# An antibody Fv against an Acinetobacter J domain

A histidine stands out at this site, opening the His-Pro-Asp motif that is the signature of J domains. It lies in a loop beside a helical surface of basic, aromatic and aliphatic side chains. The target is a J domain-containing protein from the Acinetobacter calcoaceticus/baumannii complex, and the binder is an antibody Fv. All structures and effects here are computed, and none has been confirmed by experiment.

Target sequence: MNTFINYYEILHVSQDAPVEIIRLAYKGLAQKYHPDRYQGNDANEKMQLINEALEVLTNENKRKDFDLKWLCCTKRDCSKFCVST

Starting Fv: VH: DVQLQESGPSLVKPSQTLSLTCSVTGDSITSNAWSWIRKFPGNRLEYMGFVNKDGSVTYNPSLKSRISITRDTSKNQYYLDLNSVTTEDTATYYCANSGGTYWGQGTLVTVSA VL: DIVLTQSPATLSVTPGNSVSLSCRASQSVLLQLHWYQQKSHESPRLLIKYVDILESGIPSRFSGSGSGTDFTLSINSVETEDFGMYFCQQIFKFPYTFGGGTKLEIK

Structure prediction before any mutation:
């Protein structure tokens, strides 16, 4: 079971995106998937994922921790590191 | 351009049902989510609920046993019914799209014996 | 329900001066905060969405900032048409509550 969620993919931004681009991507997706505009059965799930992505990627420490996991999971098999919380 | 207009009685007696209509022009009622918002004396705003594009409704829990929001796509209108009103329901009632870009002019409804 | 506390309740300003209005949320709303203006006998007017995105037709002297729980609406060089009530609204968690408002009035 894959426990790693790639927040850069959730927000459709690159790993080296500046925080202001991350915030901009979040606002666009939040407007698109807000329950008062989006009819899909997965509205809450989509909103939850983009909210999580914002909280991690706009916090300096959380982003650094996430980037270590991202690098491990995307460049080498570091399964022990990638599954740690 | 999209325009919203509230209509209905300005005076309602306690224990009765407050019924309002919002007429929408310039857009199809199925193209947006539409809300009811009220402003009490003293400038307190309350989001009452909305009807989504698919017709599903979401109500403020503080009102859930008393509120009903419906729509008629053939008339391009949506409606508010608020049951068992008291003088505390006296407010200016607005219809608006859920994004807040379009508002009606507002209608003052007074609940008084 | 998420409580939005606006301060000050009333802000007196001489036209030409700049002001900042505060909105604080009882819990994080991330970036899901809007600002409205309401003049006497008018409907609310959306000014700013998602903290800092100016609505079409809103003068550039309006700006917004903040995230999480602390938000600010700034008006650079207040004009006479800016006097009225200002409300913040969170759209993070239903019901989408409003702040109690700040009245901007001429000094």
């Amino acid at each position: 079971m894959n426990t790693f969620i790639n927040y850069y993919e959730i927000l459709h931004v690159s790993q080296d995106a500046p925080v202001e681009i991350i915030r901009l991507a979040y606002k666009g997706l939040a407007q698109k998937y807000h329950p008062d505009r989006y009819q899909g059965n997965d509205a809450n799930e989509k909103m939850q994922l983009i909210n999580e992505a914002l909280e991690v990627l706009t916090n300096e420490n959380k982003r650094k921790d996430f980037d270590l996991k991202w690098l491990c999971c995307t460049k080498r098999d570091c399964s022990k590191f990638c599954v740690s919380t | 351009d999209v325009q919203l207009q509230e209509s209905g009685p300005s005076l309602v007696k306690p224990s009765q049902t407050l019924s309002l209509t919002c007429s929408v022009t310039g857009d199809s009622i199925t193209s947006n989510a539409w809300s009811w918002i009220r402003k009490f004396p003293g400038n307190r705003l309350e989001y009452m609920g909305f009807v989504n594009k698919d017709g599903s409704v979401t109500y403020n829990p503080s009102l859930k046993s008393r509120i009903s929001i419906t729509r008629d796509t053939s008339k391009n209108q949506y409606y508010l019914d608020l049951n068992s009103v008291t003088t505390e329901d006296t407010a200016t009632y607005y219809c608006a799209n859920s994004g807040g870009t379009y508002w009606g002019q507002g209608t003052l409804v007074t609940v008084s014996a | 329900d998420i409580v939005l506390t606006q301060s000050p309740a009333t802000l007196s300003v001489t036209p030409g001066n700049s002001v900042s209005l505060s909105c604080r949320a009882s819990q994080s709303v991330l970036l899901q905060l809007h600002w409205y203006q309401q003049k006497s006998h008018e409907s609310p007017r959306l000014l700013i969405k998602y903290v800092d995105i100016l609505e079409s037709g809103i003068p550039s002297r309006f700006s917004g900032s903040g995230s999480g729980t602390d938000f600010t609406l700034s008006i650079n060089s207040v004009e006479t048409e800016d006097f009225g009530m200002y409300f913040c609204q969170q759209i993070f968690k239903f019901p989408y509550t409003f702040g109690g408002g700040t009245k901007l009035e001429i000094k």

Binder residues are marked HC (heavy chain) or LC (light chain), and unmarked residues belong to the target. Numbering runs sequentially along each chain. Each candidate is built on and compared with the baseline, the best design up to that point.

## 1. Light-chain residues facing the helices

LC Leu30Phe, LC Leu31Tyr and LC Tyr50Lys are expected to reduce affinity sharply. In the baseline, LC Leu30 rests against Asn51, Leu54 and Glu55, LC Leu31 against Arg23, Tyr26, Lys27 and Leu54, and LC Tyr50 against Lys27, Ala30 and Gln31. The candidate has no reliable pose, but the rings may crowd the helices, and the lysine may repel Lys27.

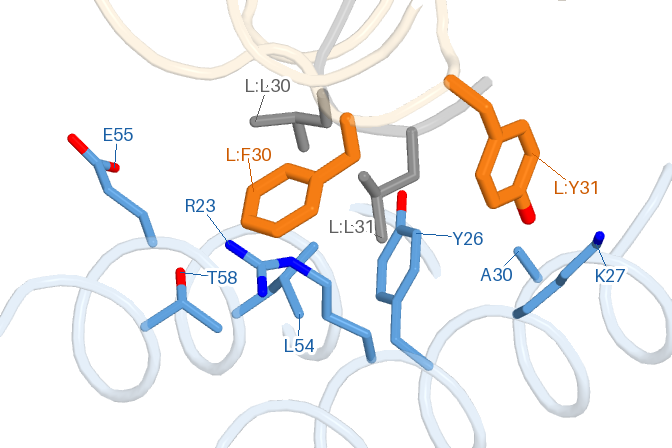
LC Leu30Phe and LC Leu31Tyr near Tyr26, Lys27 and Leu54, with old side chains gray, new ones orange and target residues blue. The close-ups each come from a single predicted structure, whose polar contacts are dashed; the text follows the consensus of the predictions, so the two can differ.

## 2. Proline, arginine and methionine

With HC Asp54Pro, LC Leu31Arg and LC Tyr96Met, predicted affinity falls steeply. The original residues meet Gln39, the helical surface and His34, respectively. The new placement is uncertain, though an arginine beside Arg23 and Lys27 plausibly brings repulsion.

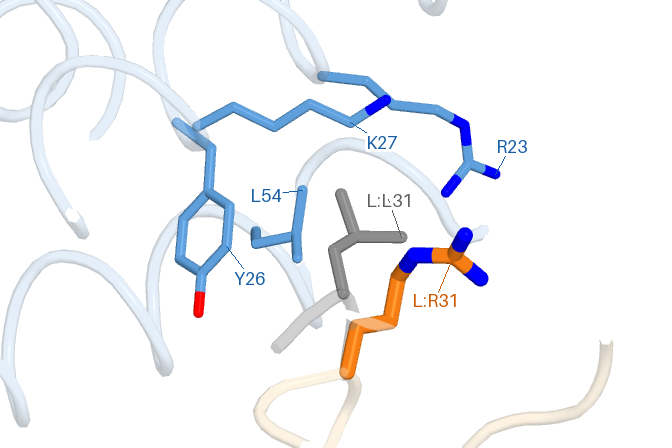
LC Leu31Arg with Arg23, Tyr26, Lys27 and Leu54.

## 3. Three polar positions

HC Asp54His, LC Gln32Leu and LC Asp52Trp bring a large fall in predicted affinity. LC Gln32 normally hydrogen-bonds to Tyr26, and LC Asp52 forms salt bridges with Arg23 and Lys27. Neither replacement can supply that chemistry, which may be why no dependable pose emerges.

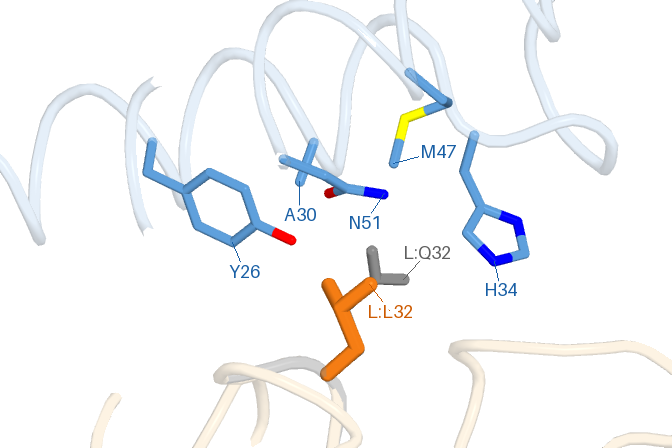
LC Gln32Leu, laid onto the baseline pose, near Tyr26, His34 and Asn51.

## 4. Longer, flexible side chains

HC Ser98Lys and LC Leu30Met are expected to reduce affinity greatly. The serine, in CDR-H3, lies against Asp36. A lysine might pair with that acid, yet could be too long for the space. The complex is too uncertain to tell.

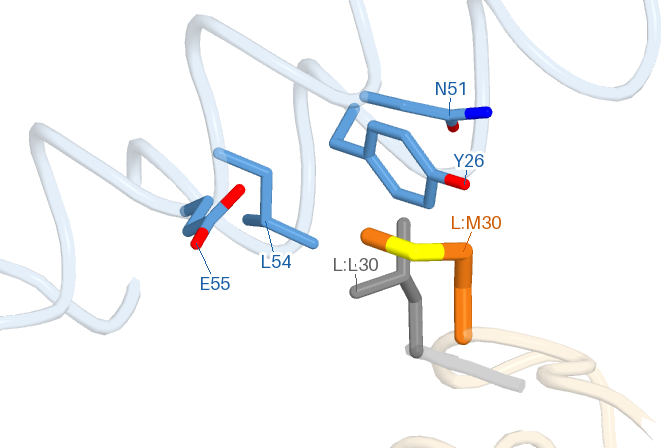
LC Leu30Met with Tyr26, Asn51, Leu54 and Glu55.

## 5. An acid and an isomer

Predicted affinity falls sharply with HC Ser98Asp and LC Leu31Ile, and the pose becomes unreliable. The aspartate would put like charge beside Asp36, while isoleucine branches nearer the backbone and may fit differently against Tyr26 and Leu54.

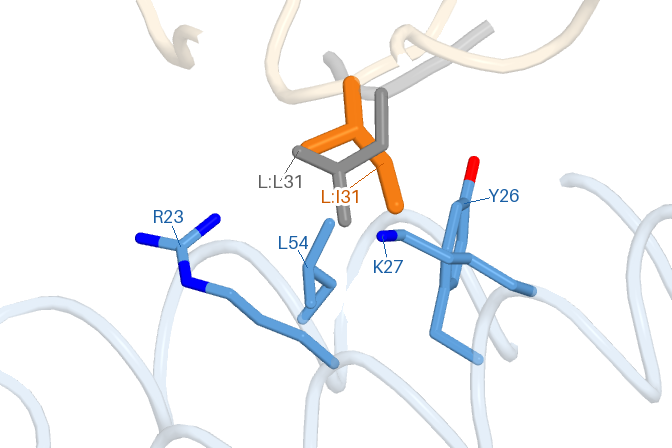
LC Leu31Ile beside Arg23, Tyr26, Lys27 and Leu54.

## 6. Neighbors in CDR-L2

LC Asp52Glu with LC Ile53Thr is expected to reduce affinity. Glutamate keeps the charge that pairs with Arg23 and Lys27 but changes its reach, and threonine offers Lys27 less hydrocarbon than isoleucine does. Without a trustworthy pose, neither explanation can be checked.

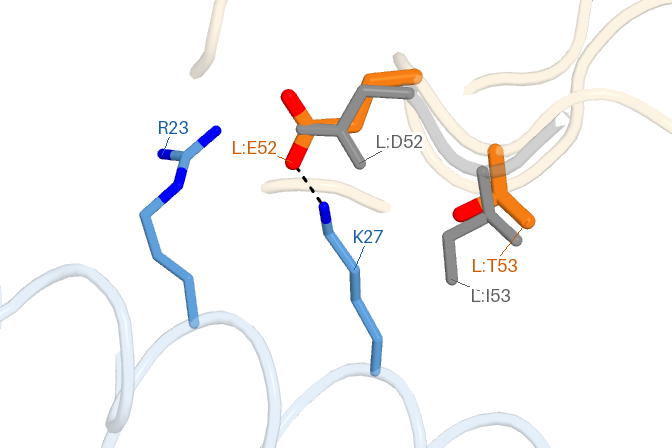
LC Asp52Glu and LC Ile53Thr with Arg23 and Lys27.

## 7. CDR-H2 and CDR-L1

For HC Lys53Tyr, HC Asp54Gly and LC Leu31Gln, predicted affinity falls. In the baseline, the lysine hydrogen-bonds to the Arg37 backbone, and both HC residues touch Gln39. Altering them while making LC position 31 polar may loosen both ends of the interface, though the new contacts are unresolved.

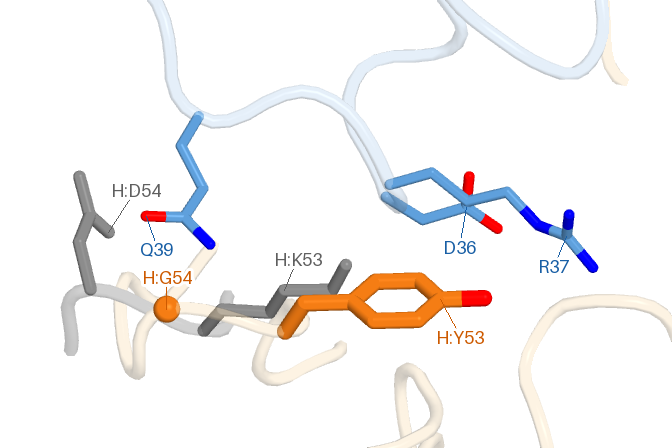
HC Lys53Tyr and HC Asp54Gly near Asp36, Arg37 and Gln39.

## 8. A pair of histidines

LC Leu31His and LC Tyr50His are expected to reduce affinity substantially. Both original residues border Lys27, whose long aliphatic stem suits nonpolar neighbors. The more polar imidazoles may cover it poorly, but the model settles on no clear arrangement.

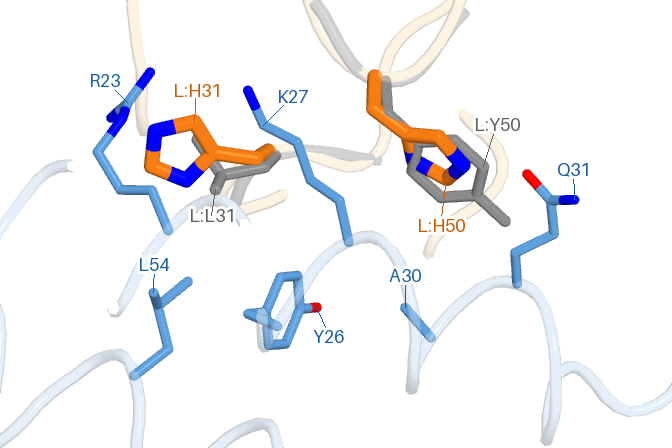
LC Leu31His and LC Tyr50His, laid onto the baseline pose, around Tyr26, Lys27 and Gln31.

## 9. Larger aromatic groups

With HC Phe50Trp, LC Ile53Phe and LC Phe92Trp, predicted affinity falls heavily. The original residues contact Asp36, Lys27 and, only faintly, Asn51, respectively. Every substitution adds bulk, so crowding is possible, but the uncertain pose cannot locate it.

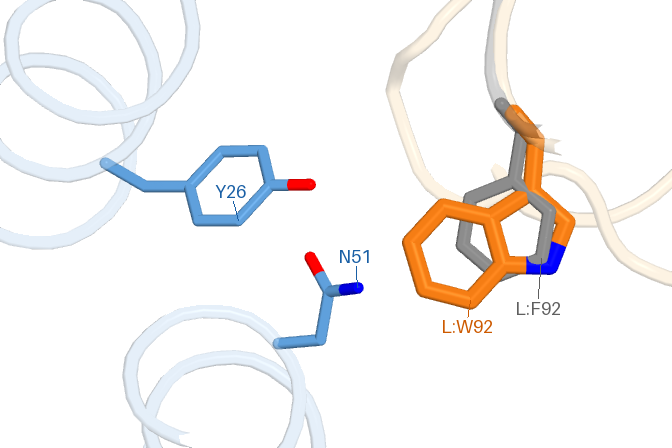
LC Phe92Trp, laid onto the baseline pose, with Tyr26 and Asn51.

## 10. CDR-H2 and CDR-L3

HC Phe50Trp, HC Asp54Glu and LC Phe92Ile are expected to enhance affinity, and all three enter the baseline. The tryptophan keeps the contact with Asp36 and extends to Pro35, whose ring suits an aromatic face. HC Glu54 still meets Gln39, LC Ile92 still only grazes Asn51, and LC Leu30 now reaches Tyr26.

Covering the proline is a plausible source of the gain. However, the same tryptophan appears in candidate 9, so the accompanying substitutions matter.

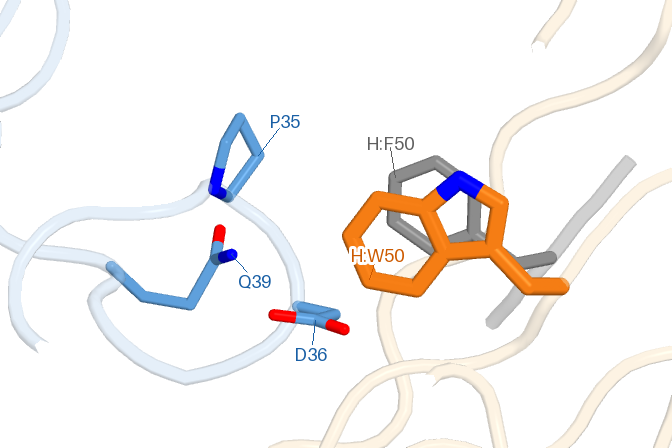
HC Phe50Trp with Pro35, Asp36 and Gln39.

## 11. CDR-L1 and CDR-L3

Predicted affinity rises markedly with LC Leu30Tyr and LC Ile92Leu, and both are carried forward. The tyrosine lies against Tyr26, Asn51 and Leu54, giving up the contact with Glu55, while LC Leu92 remains marginal at Asn51. In the framework, the backbone of LC Gly66 gains a hydrogen bond to Arg23. The broad ring may seat the light chain better on the helices, although neither substitution is tested alone.

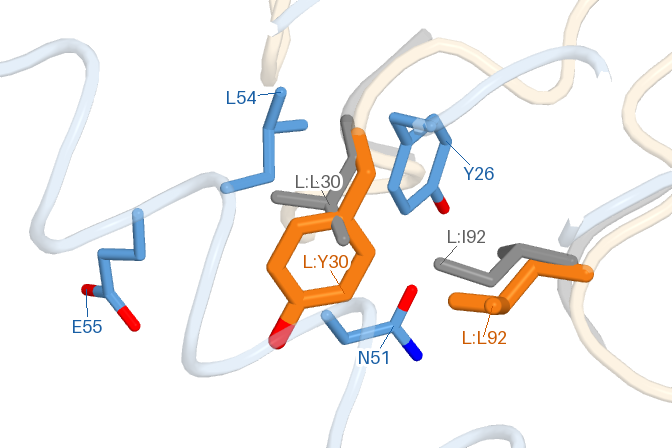
LC Leu30Tyr and LC Ile92Leu near Tyr26, Asn51, Leu54 and Glu55.

## 12. The two CDR3 loops

HC Gly99Glu and LC Ile91Phe are expected to reduce affinity considerably. Where glycine only skims Asp36, glutamate forms a salt bridge with Arg37 but brings like charge close to Asp36. LC Phe91 loses the isoleucine's packing and backbone hydrogen bond with His34, and LC Gln32 no longer nestles against Tyr26. These costs apparently outweigh the new ion pair.

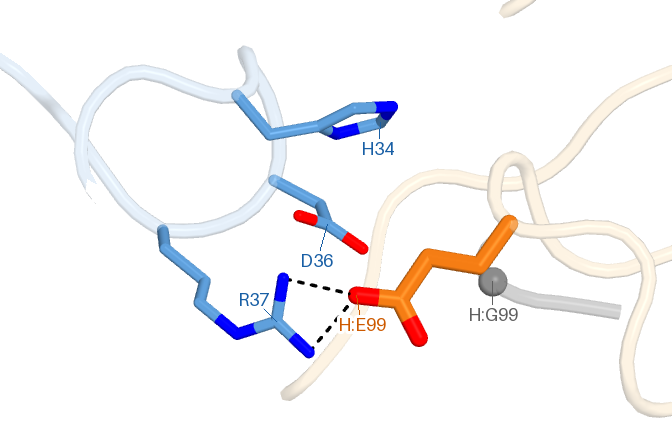
HC Gly99Glu among His34, Asp36 and Arg37.

## 13. Rings and a charge

LC Tyr30His, LC Leu31Phe and LC Tyr50Lys produce a steep fall in predicted affinity, with no credible pose. Histidine offers Tyr26 and Leu54 a smaller, more polar ring. As in candidate 1, an aromatic at LC position 31 accompanies a lysine facing Lys27, so crowding and repulsion cannot be separated.

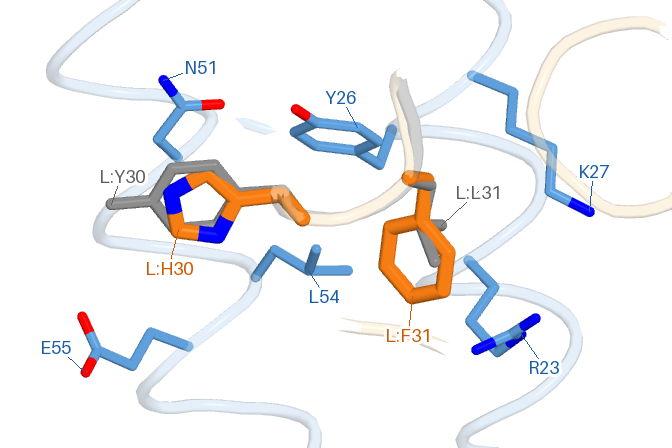
LC Tyr30His and LC Leu31Phe, laid onto the baseline pose, near Tyr26, Lys27 and Leu54.

## 14. Smaller side chains

HC Ser98Gly and LC Tyr30Leu are expected to reduce affinity strongly. Glycine cannot make the hydrogen bond that the serine now gives Asp36, and the leucine retains only Asn51. Also lost are the packing of LC Gln32 against Tyr26 and the links from LC Asp52 and LC Gly66 to Arg23. This fits a role for the tyrosine in seating the light chain, though the missing hydroxyl at HC position 98 may contribute.

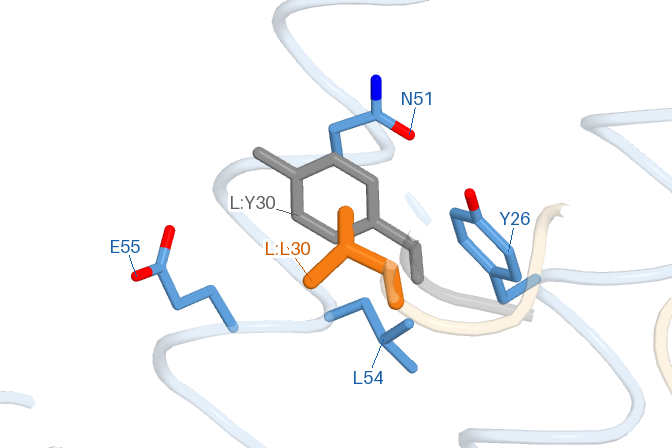
LC Tyr30Leu with Tyr26, Asn51, Leu54 and Glu55.

## 15. The residues around Lys27

With LC Leu31Ala, LC Tyr50Val and LC Asp52Gly, predicted affinity falls far, and the Fv adopts a different pose. The alanine and glycine make no consistent contact, while the valine meets Leu24 and Gly28 in place of Lys27 and Gln31. Removing both packing and salt bridges probably leaves too little to hold the original orientation.

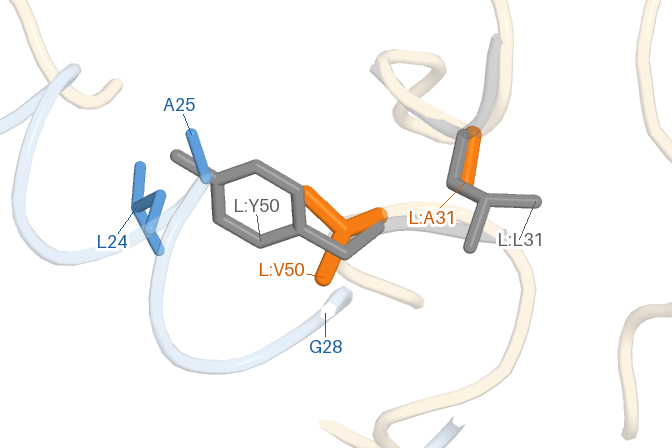
LC Tyr50Val and LC Leu31Ala near Leu24, Ala25 and Gly28, with the baseline binder laid onto the new pose.

## 16. Methionine and glutamate

HC Trp50Met and LC Leu31Glu are expected to reduce affinity by a wide margin. The glutamate forms salt bridges with Arg23 and Lys27 and still touches Tyr26 and Leu54, but the methionine only brushes Pro35 and Asp36. HC Ser98 loses its hydrogen bond to Asp36, and LC Tyr30 and LC Gln32 lose their packing against Tyr26. Charge pairing seems not to repay these losses.

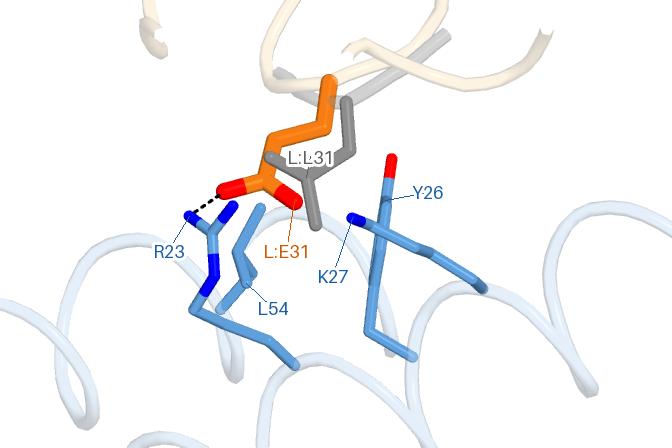
LC Leu31Glu with Arg23, Tyr26, Lys27 and Leu54.

## 17. The edges of the interface

Predicted affinity falls sharply with HC Glu54Gly, HC Gly99Lys and LC Val51Ala. HC position 54 lets go of Gln39, and LC position 51 loses its light touch on Arg23. The lysine lies against Arg37, like charge against like. Together with candidate 12, this suggests that either charge at HC position 99 meets an unfavorable neighbor.

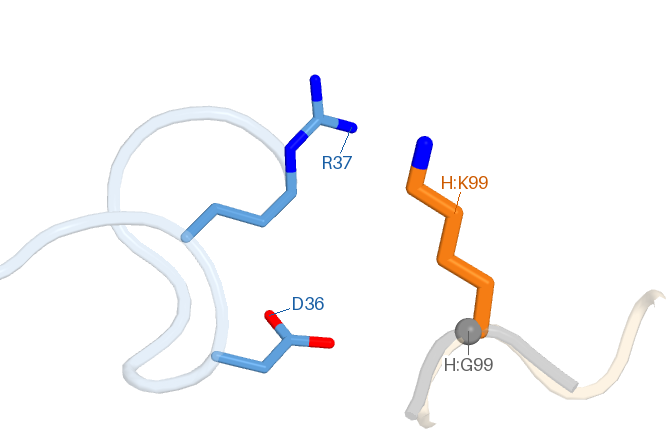
HC Gly99Lys beside Asp36 and Arg37.

## 18. Side chains of similar size

HC Glu54Asp, LC Leu31Thr and LC Ile53Leu are expected to reduce affinity greatly. The baseline residues meet Gln39, the Tyr26 and Leu54 patch, and Lys27, respectively. Threonine may cover that patch less well than leucine, but no firm pose is available to explain the loss.

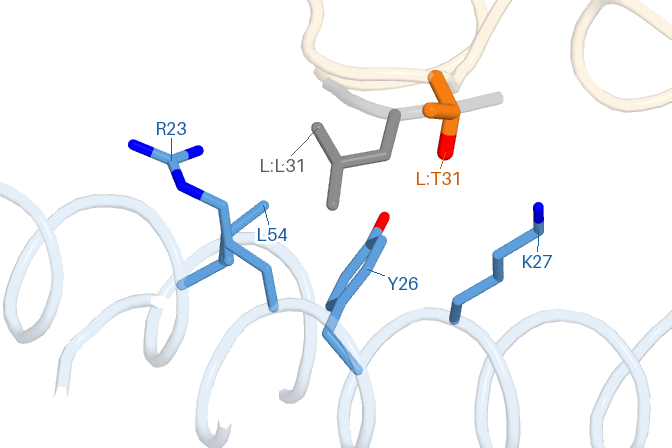
LC Leu31Thr near Arg23, Tyr26, Lys27 and Leu54.

## What the target wants from a binder

Candidate 11 is the best overall, with a confidently modelled interface and predicted affinity far above that of the start. Its net substitutions are HC Phe50Trp, HC Asp54Glu, LC Leu30Tyr and LC Phe92Leu.

Final Fv: VH: DVQLQESGPSLVKPSQTLSLTCSVTGDSITSNAWSWIRKFPGNRLEYMGWVNKEGSVTYNPSLKSRISITRDTSKNQYYLDLNSVTTEDTATYYCANSGGTYWGQGTLVTVSA VL: DIVLTQSPATLSVTPGNSVSLSCRASQSVYLQLHWYQQKSHESPRLLIKYVDILESGIPSRFSGSGSGTDFTLSINSVETEDFGMYFCQQILKFPYTFGGGTKLEIK

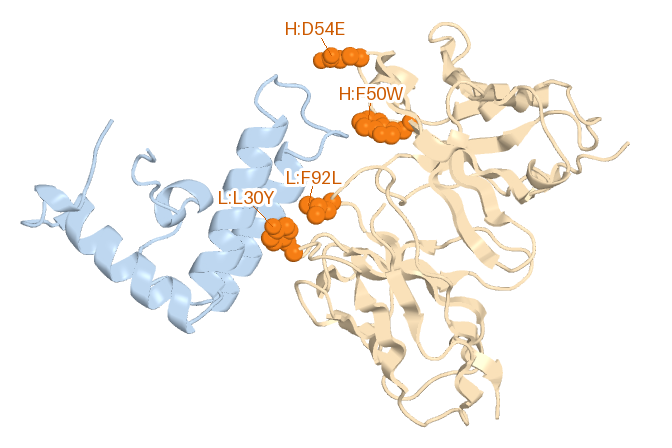
The final complex, with the target pale blue, the binder pale orange and side chains that differ from the start as orange spheres.

Because substitutions always come in groups, the preference at any one position is an inference. On the helices, the predictions favor tyrosine at LC position 30 and leucine at LC position 31, together covering Tyr26 and Leu54, with LC Gln32 hydrogen-bonding to Tyr26. Arg23 and Lys27 suit the short acid LC Asp52, while LC Tyr50 and LC Ile53 flank Lys27.

At the loop, the predictions favor LC Ile91 and LC Tyr96 against His34, a broad ring at HC position 50 over Pro35 and Asp36, and a small hydrogen-bond donor at HC position 98. HC Glu54 meets Gln39, and an aliphatic residue suffices at the peripheral LC position 92.

They disfavor positive charge facing Arg23 or Lys27, either charge at HC position 99, and salt bridges gained at the cost of packing. Every candidate that replaces LC Leu31 has lower predicted affinity, so that leucine is best left in place.